# Tuning a nanobody against proprotein convertase P

How do you grip a site that mixes an exposed chain end, charged side chains, bare backbone and small greasy patches? Polar groups need partners to make up for the water they lose, while nonpolar ones need a close fit. That is the problem facing this nanobody (VHH) on proprotein convertase P from Mycolicibacterium brisbanense. No binding measurements enter here: every structure and effect is predicted.

Target sequence, possibly a single domain: MRFMCHCRELVSTNATPAPETFSVIGTADEEESLESWAHAAAEYVTAVRNGHRDSWMAQHFSHLPDASDSEVLSDLLTKYLLPHQRLDIICPACGRLWRQDAPGGSAHRSFLPEG

Starting nanobody: QVQLVESGGGLVQAGGSLRLSCAASGRLPRDGGVGWFRQAPGKEREIVGAIQVTYGFTYYADSVRGRVTISRDYAQNTVYLQMNSLKPEDTAVYYCAADRDYDLSNPHLPSEYDYWGQGTQVTVSS

Structure prediction before any mutation:
């Protein structure tokens, strides 16, 4: 993804070198996300061990029935983390911090270092 | 290679609600986004709203702000457009589109999107 900084630098997550980026999550939300993921992952493992993978995939991942175990577990983690994460990006030209206002938020704010 | 299929279109009375679905056949790019566009007869294709795949930055056109919501269902690999308080001027073919490098500054531009669905008709009767 990309946007224009106030300093006129085109900031892009696909740039080389990539700008400094951070995925930020509140600690209570992080605990909830990990617990939800662990529960879902355990259900998946149980389904696979008991020969019910196909029915589990039809219920939870109908769009990717051929996904590997690692793909399933990774997508489950994404499902439970992304609703609680926001993005911070540092402009590589001027050092301005760009912060997403809230998880899933439509806006972002910029900050200069104080001092 | 991502293929997009819209569904949920149809005939609805003014003041009603409709939920459109955009199902992707493969993994959506992490740095990409999904945009919903519409095209009424004789008009240019215009943005309705967009969502960034990973962090959920949303954009809504002023003409629909407050009446629509875009969301993603990770289990179904589907992006939804919920439309409320529908008006006859919302009548159009609705398209979903995806890109690989979402432009937070210009999510409204059709030229930013690499993959397009076939479209679904929405007709709002007065």
């Amino acid at each position: 993804m990309r946007f224009m900084c106030h300093c006129r630098e085109l900031v892009s997550t696909n740039a080389t070198p990539a700008p400094e980026t951070f995925s930020v999550i509140g600690t209570a939300d992080e605990e909830e996300s990990l617990e939800s993921w662990a529960h879902a992952a355990a259900e998946y493992v149980t389904a696979v061990r008991n020969g019910h993978r196909d029915s589990w995939m039809a219920q939870h991942f109908s769009h990717l029935p051929d996904a590997s175990d690692s793909e399933v577990l990774s997508d489950l983690l994404t499902k439970y983390l992304l609703p609680h994460q926001r993005l911070d990006i540092i402009c590589p030209a001027c050092g301005r911090l760009w912060r997403q206002d809230a998880p899933g938020g439509s806006a972002h704010r910029s900050f200069l270092p104080e001092g | 290679q991502v293929q997009l299929v819209e569904s949920g279109g149809g005939l609805v009375q003014a003041g009603g609600s409709l939920r459109l679905s955009c199902a992707a056949s493969g993994r959506l790019p992490r740095d990409g986004g999904v945009g919903w566009f519409r095209q009424a007869p004789g008009k240019e294709r215009e943005i309705v709203g967009a969502i960034q795949v990973t962090y959920g930055f949303t954009y809504y056109a002023d003409s629909v702000r407050g009446r629509v919501t875009i969301s993603r269902d990770y289990a179904q690999n589907t992006v939804y457009l919920q439309m409320n308080s529908l008006k006859p001027e919302d009548t159009a073919v609705y398209y979903c589109a995806a890109d690989r490098d979402y432009d937070l500054s210009n999510p409204h531009l059709p030229s930013e999107y690499d993959y397009w669905g076939q479209g679904t008709q929405v007709t709002v009767s007065s």

Numbering is sequential along each chain, with no antibody scheme. Changes are always in the binder, and each variant is compared with the parent sequence, meaning the best design so far.

## 1. T58Y, D103W, E112V

In CDR3, D103 and E112 form salt bridges with target R2, while T58 in CDR2 grazes target G105 and S106. Relative to the parent sequence, these changes greatly weaken the predicted association. No reliable pose emerges. Stripping acidic partners from the arginine is a plausible cause, though the changes cannot be separated.

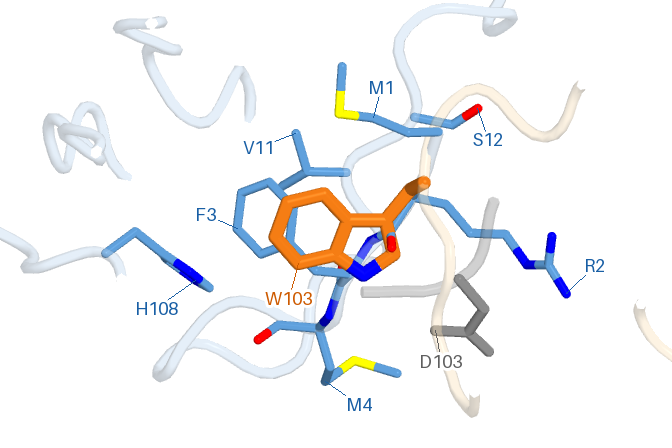
D103W near target R2 and F3, overlaid on the earlier pose, with the old side chain gray, the new one orange and target residues blue. In every panel, a dashed line is a polar contact in that particular model; the text counts only contacts that most of the models share.

## 2. R27Y, R100L, D103T

R27 in CDR1 pairs with target E71 and D75, R100 in CDR3 brushes target N14, and D103 pairs with target R2. This variant is predicted to bind far worse. Its placement is uncertain, perhaps because neutral replacements remove charge pairing in separate parts of the site.

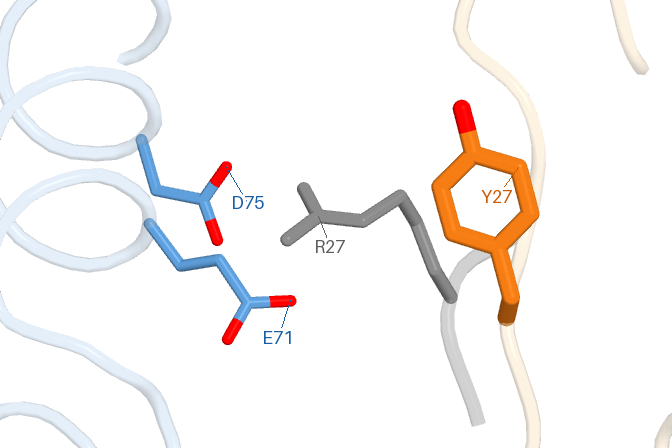
R27Y near target E71 and D75, overlaid on the earlier pose.

## 3. Y55R, T58L

Y55 in CDR2 rests against target M1, R86 and L87 and hydrogen-bonds with target S23 and Q100; T58 makes little contact. Introduced together, the changes are a major setback for predicted binding. There is no trustworthy pose to inspect, but arginine would trade a packing ring for a positive charge beside target R86.

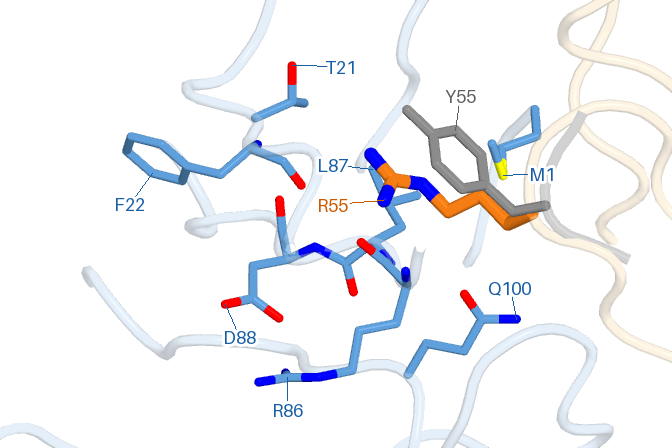
Y55R near target M1, R86 and L87, overlaid on the earlier pose.

## 4. F57Q

F57 in CDR2 lies against target M1, L87, Q100 and H108. Changing it to glutamine sharply weakens the modelled association, and no convincing pose remains. This single change shows that the position matters, presumably because a flexible amide is a poor substitute for a flat, nonpolar ring.

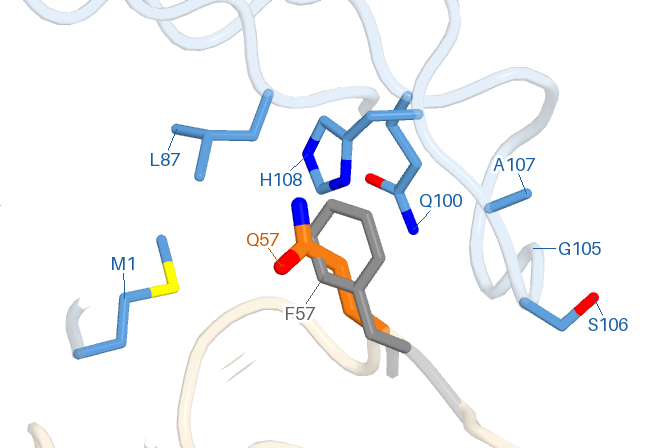
F57Q with target M1, L87, Q100 and H108.

## 5. Y102V, D103R

Y102 in CDR3 bonds backbone to backbone with target R2, the residue D103 pairs with. The variant is expected to bind much worse. It finds no dependable pose. Turning an attraction to the arginine into a repulsion is a likely culprit, although the valine may contribute.

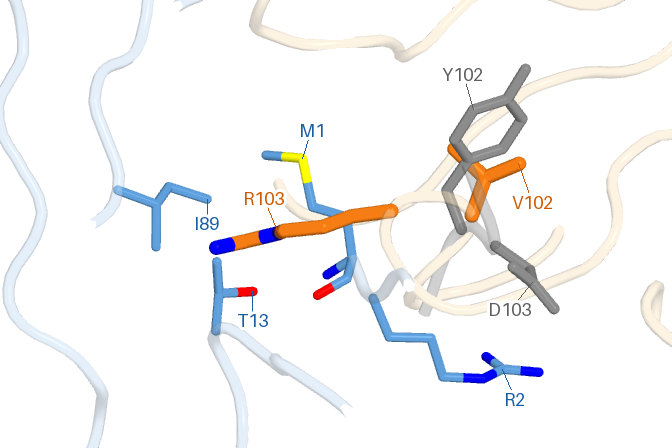
D103R and Y102V near target M1 and R2, overlaid on the earlier pose.

## 6. V53I, Y55F, S105D

V53 in CDR2 skims target L82, Y55 packs around target L87 and hydrogen-bonds to target S23, and S105 in CDR3 sits loosely by target R2, F3 and M4. The combination improves predicted binding and becomes the parent sequence.

I53 stays peripheral. F55 loses the bond to S23 but keeps its packing and adds target Q85. D105 settles against target F3 and hydrogen-bonds to the backbone of M4. That new anchor could explain the gain, but it is not tested alone.

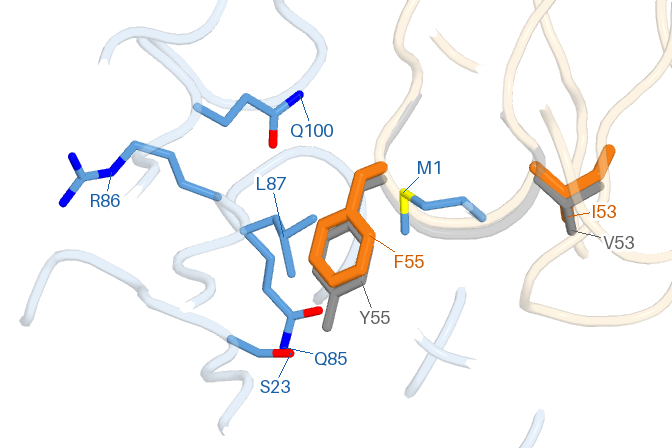
Y55F and V53I with target S23, Q85, R86 and L87.

## 7. F55I, L104I, E112D

F55 contacts target M1, Q85, R86, L87 and Q100. In CDR3, L104 lies on target F3 and bonds to the backbone of R2, while E112 pairs with R2's charge. These changes weaken the predicted association.

I104 and D112 preserve those contacts, but I55 retains only target M1 and L87. The smaller, branched side chain probably covers too little of this patch.

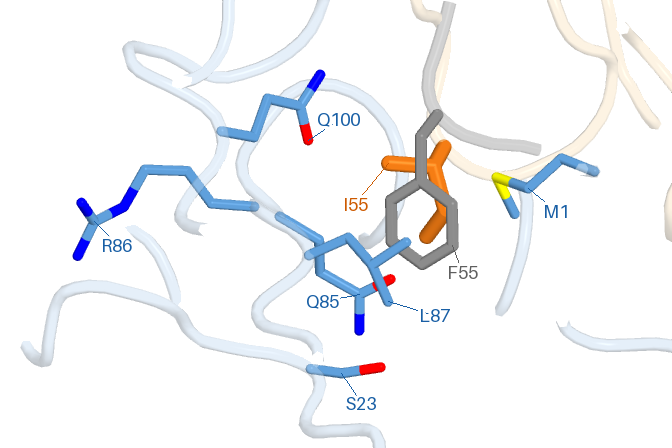
F55I with target M1, Q85, R86 and L87.

## 8. D101Q

D101 in CDR3 hydrogen-bonds with target M1, R2 and N14 and forms a salt bridge with R2. The D101Q variant is predicted to bind worse. Glutamine still hydrogen-bonds to target M1 and R2 and reaches S12, but the salt bridge and the bond to N14 disappear. Neutral hydrogen bonds apparently cannot replace a well-placed charge.

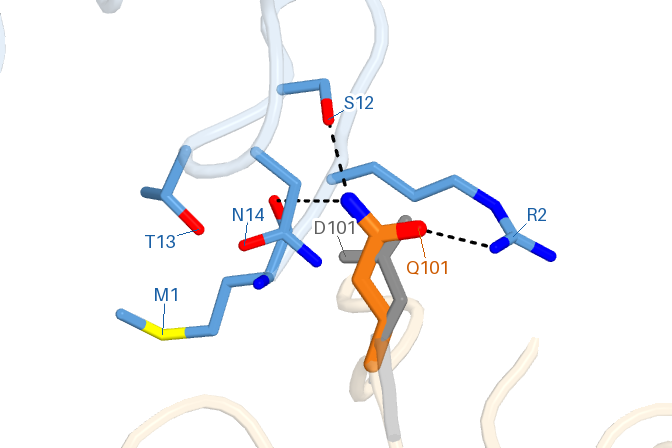
D101Q with target M1, R2, S12 and N14.

## 9. I53M, Y102D

I53 is only just in reach of target L82, and Y102 pairs with the backbone of target R2. This pair of changes is a large setback for computed binding.

M53 remains marginal, while D102 bonds to target T16 instead. The binder shifts, pulling its Q52 and F55 off target M1. The new contacts seem poor compensation for the original alignment.

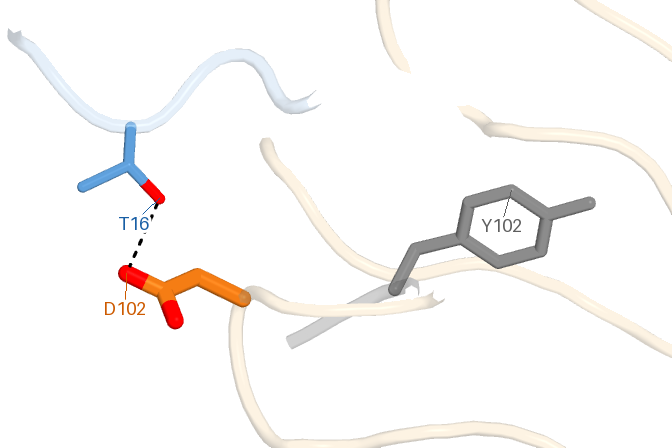
Y102D beside target T16, with the old binder overlaid on the new pose.

## 10. T58K

T58 makes only glancing contact with target S106. Relative to the parent sequence, T58K strengthens the predicted association, so it is carried forward.

The lysine hydrogen-bonds to the backbone of target G104, and its own backbone bonds to target S106. A long side chain with a donor at its tip probably suits this exposed loop, reaching a carbonyl that threonine cannot.

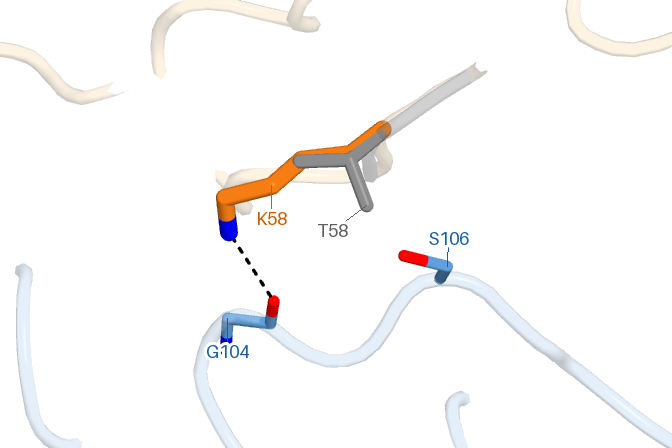
T58K with target G104 and S106.

## 11. D31V, Y102M

D31 in CDR1 bonds backbone to backbone with target M1 and also hydrogen-bonds to target T13; Y102 holds the backbone of target R2. The variant is expected to bind far worse, with no credible pose. Valine lacks a polar side chain for T13, and either change might disturb the loop shapes that backbone pairing requires.

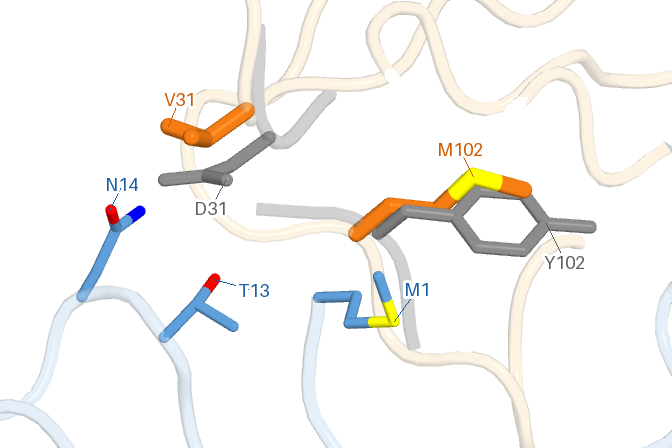
D31V and Y102M with target M1, T13 and N14.

## 12. D31T, T54V, F57Y

D31 holds target M1 and T13, T54 in CDR2 grazes target L82, and F57 contacts target L87, Q100, S106 and H108. Conservative as they look, the changes are a severe setback for predicted binding.

The pose moves: T31 and V54 meet target A15, Y57 exchanges target H108 for T13, and binder Q52 and F55 leave target M1. Losing hold of the chain end may be the cost, though no one change can be blamed.

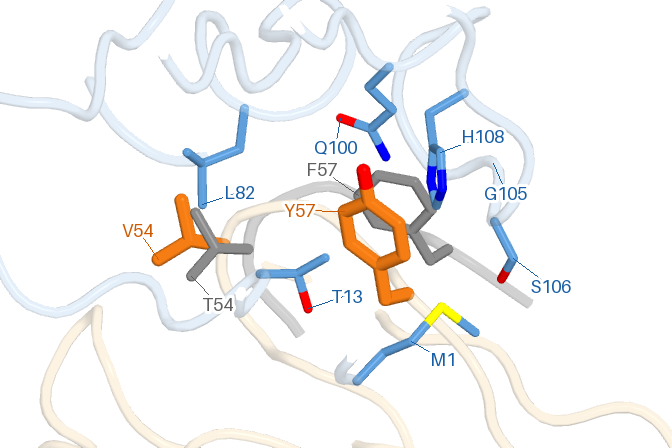
F57Y and T54V with target T13, L82, Q100 and H108.

## 13. F57G, E112D

F57 covers the patch around target L87 and H108, and E112 pairs with target R2. Together, these changes weaken the modelled association.

D112 keeps the salt bridge, but G57 scarcely reaches the target, and binder F55 loses target Q85. The missing ring is the likelier cause. The contacts do not explain why this costs less than F57Q did.

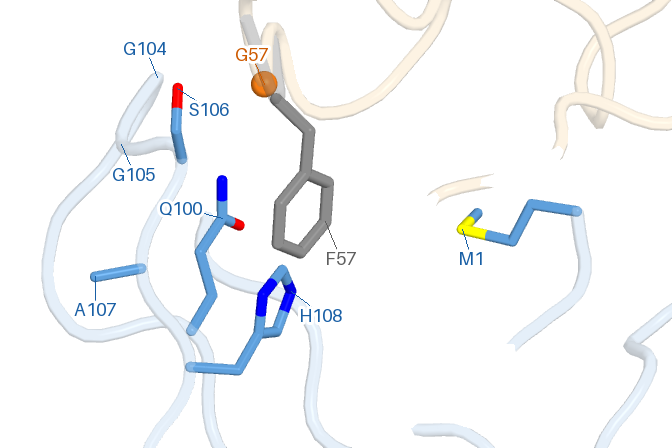
F57G with target Q100, G105, S106 and H108.

## 14. I53V, F55Y

Both changes restore starting residues. I53 has no stable contact, while F55 packs against target M1, S23, Q85, R86 and L87 and has backbone hydrogen bonds with target Q100 and G104. The variant is predicted to bind better and becomes the parent sequence.

V53 stays clear of the target. Y55 keeps the ring's contacts and regains the hydrogen bond to target S23, the likeliest source of the gain. This also suggests that S105D drove the improvement in variant 6.

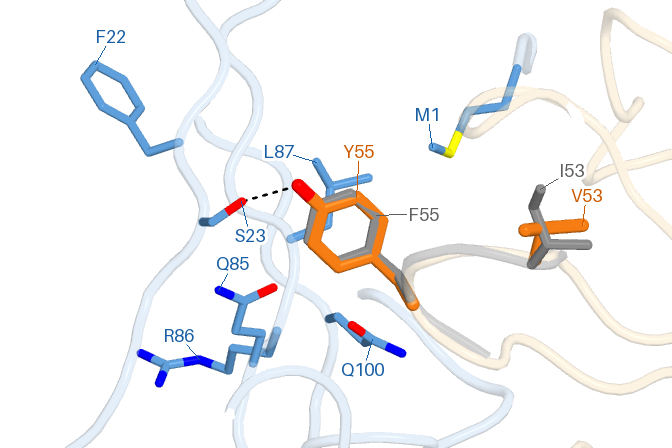
F55Y and I53V with target S23, Q85, R86 and L87.

## 15. T54I, Y55H, R100D

T54 and R100 lightly touch target L82 and N14, respectively, while Y55 is packed in between target S23 and L87. These changes are a major setback for predicted binding.

D100 gains a salt bridge to target R2, among other contacts. However, I54 has no lasting contact, H55 merely brushes target T78, and binder F57 and K58 lose part of their hold. The extra charge pair evidently cannot make up for a dislodged CDR2.

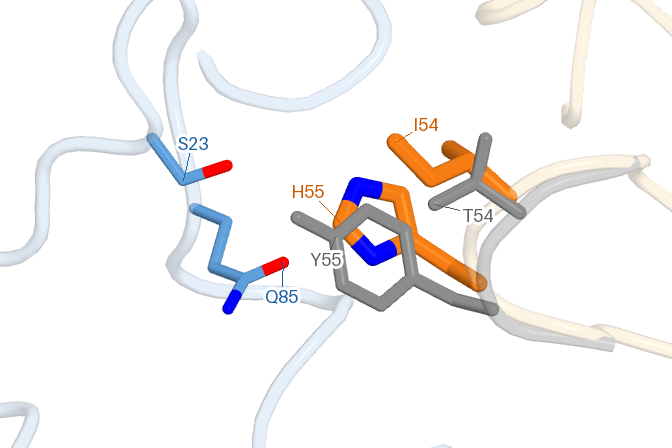
Y55H and T54I near target S23 and Q85, with the old binder overlaid on the new pose.

## What this target wants

The best design is variant 14, which differs from the start only by T58K and S105D. It is predicted to bind far better than the starting nanobody, with a confidently modelled interface.

Final sequence: QVQLVESGGGLVQAGGSLRLSCAASGRLPRDGGVGWFRQAPGKEREIVGAIQVTYGFKYYADSVRGRVTISRDYAQNTVYLQMNSLKPEDTAVYYCAADRDYDLDNPHLPSEYDYWGQGTQVTVSS

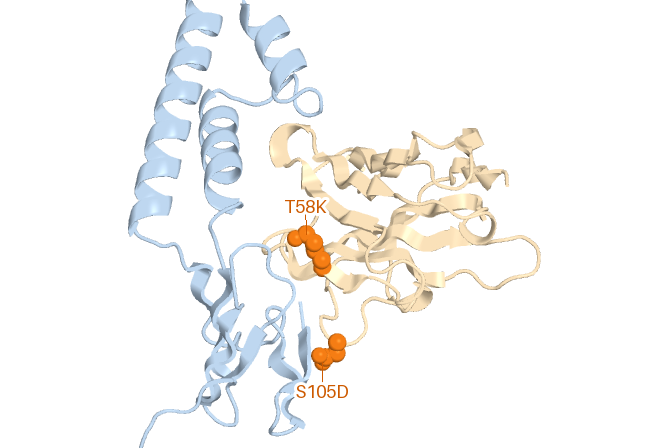
The final complex, with the target pale blue, the binder pale orange and side chains that differ from the start as orange spheres.

The predictions favor an acidic CDR3 running along the target's N-terminus. Binder D101, D103 and E112 surround target R2, Y102 and L104 pair with its backbone, and D105 extends the grip to target M4. In CDR1, D31 holds target M1 and T13, and R27 pairs with target D75. Framework residues 74 to 77 also contact the target but are never varied.

In CDR2, the predictions favor tyrosine at 55 for packing plus a bond to target S23, phenylalanine at 57 against target L87 and H108, and lysine at 58 for the backbone of target G104.

They argue against removing acids near target R2, giving up the six-membered rings at binder 55 and 57, or accepting new contacts that pull the binder off target M1. Of these warnings, only those for binder 57 and 101 rest on single changes.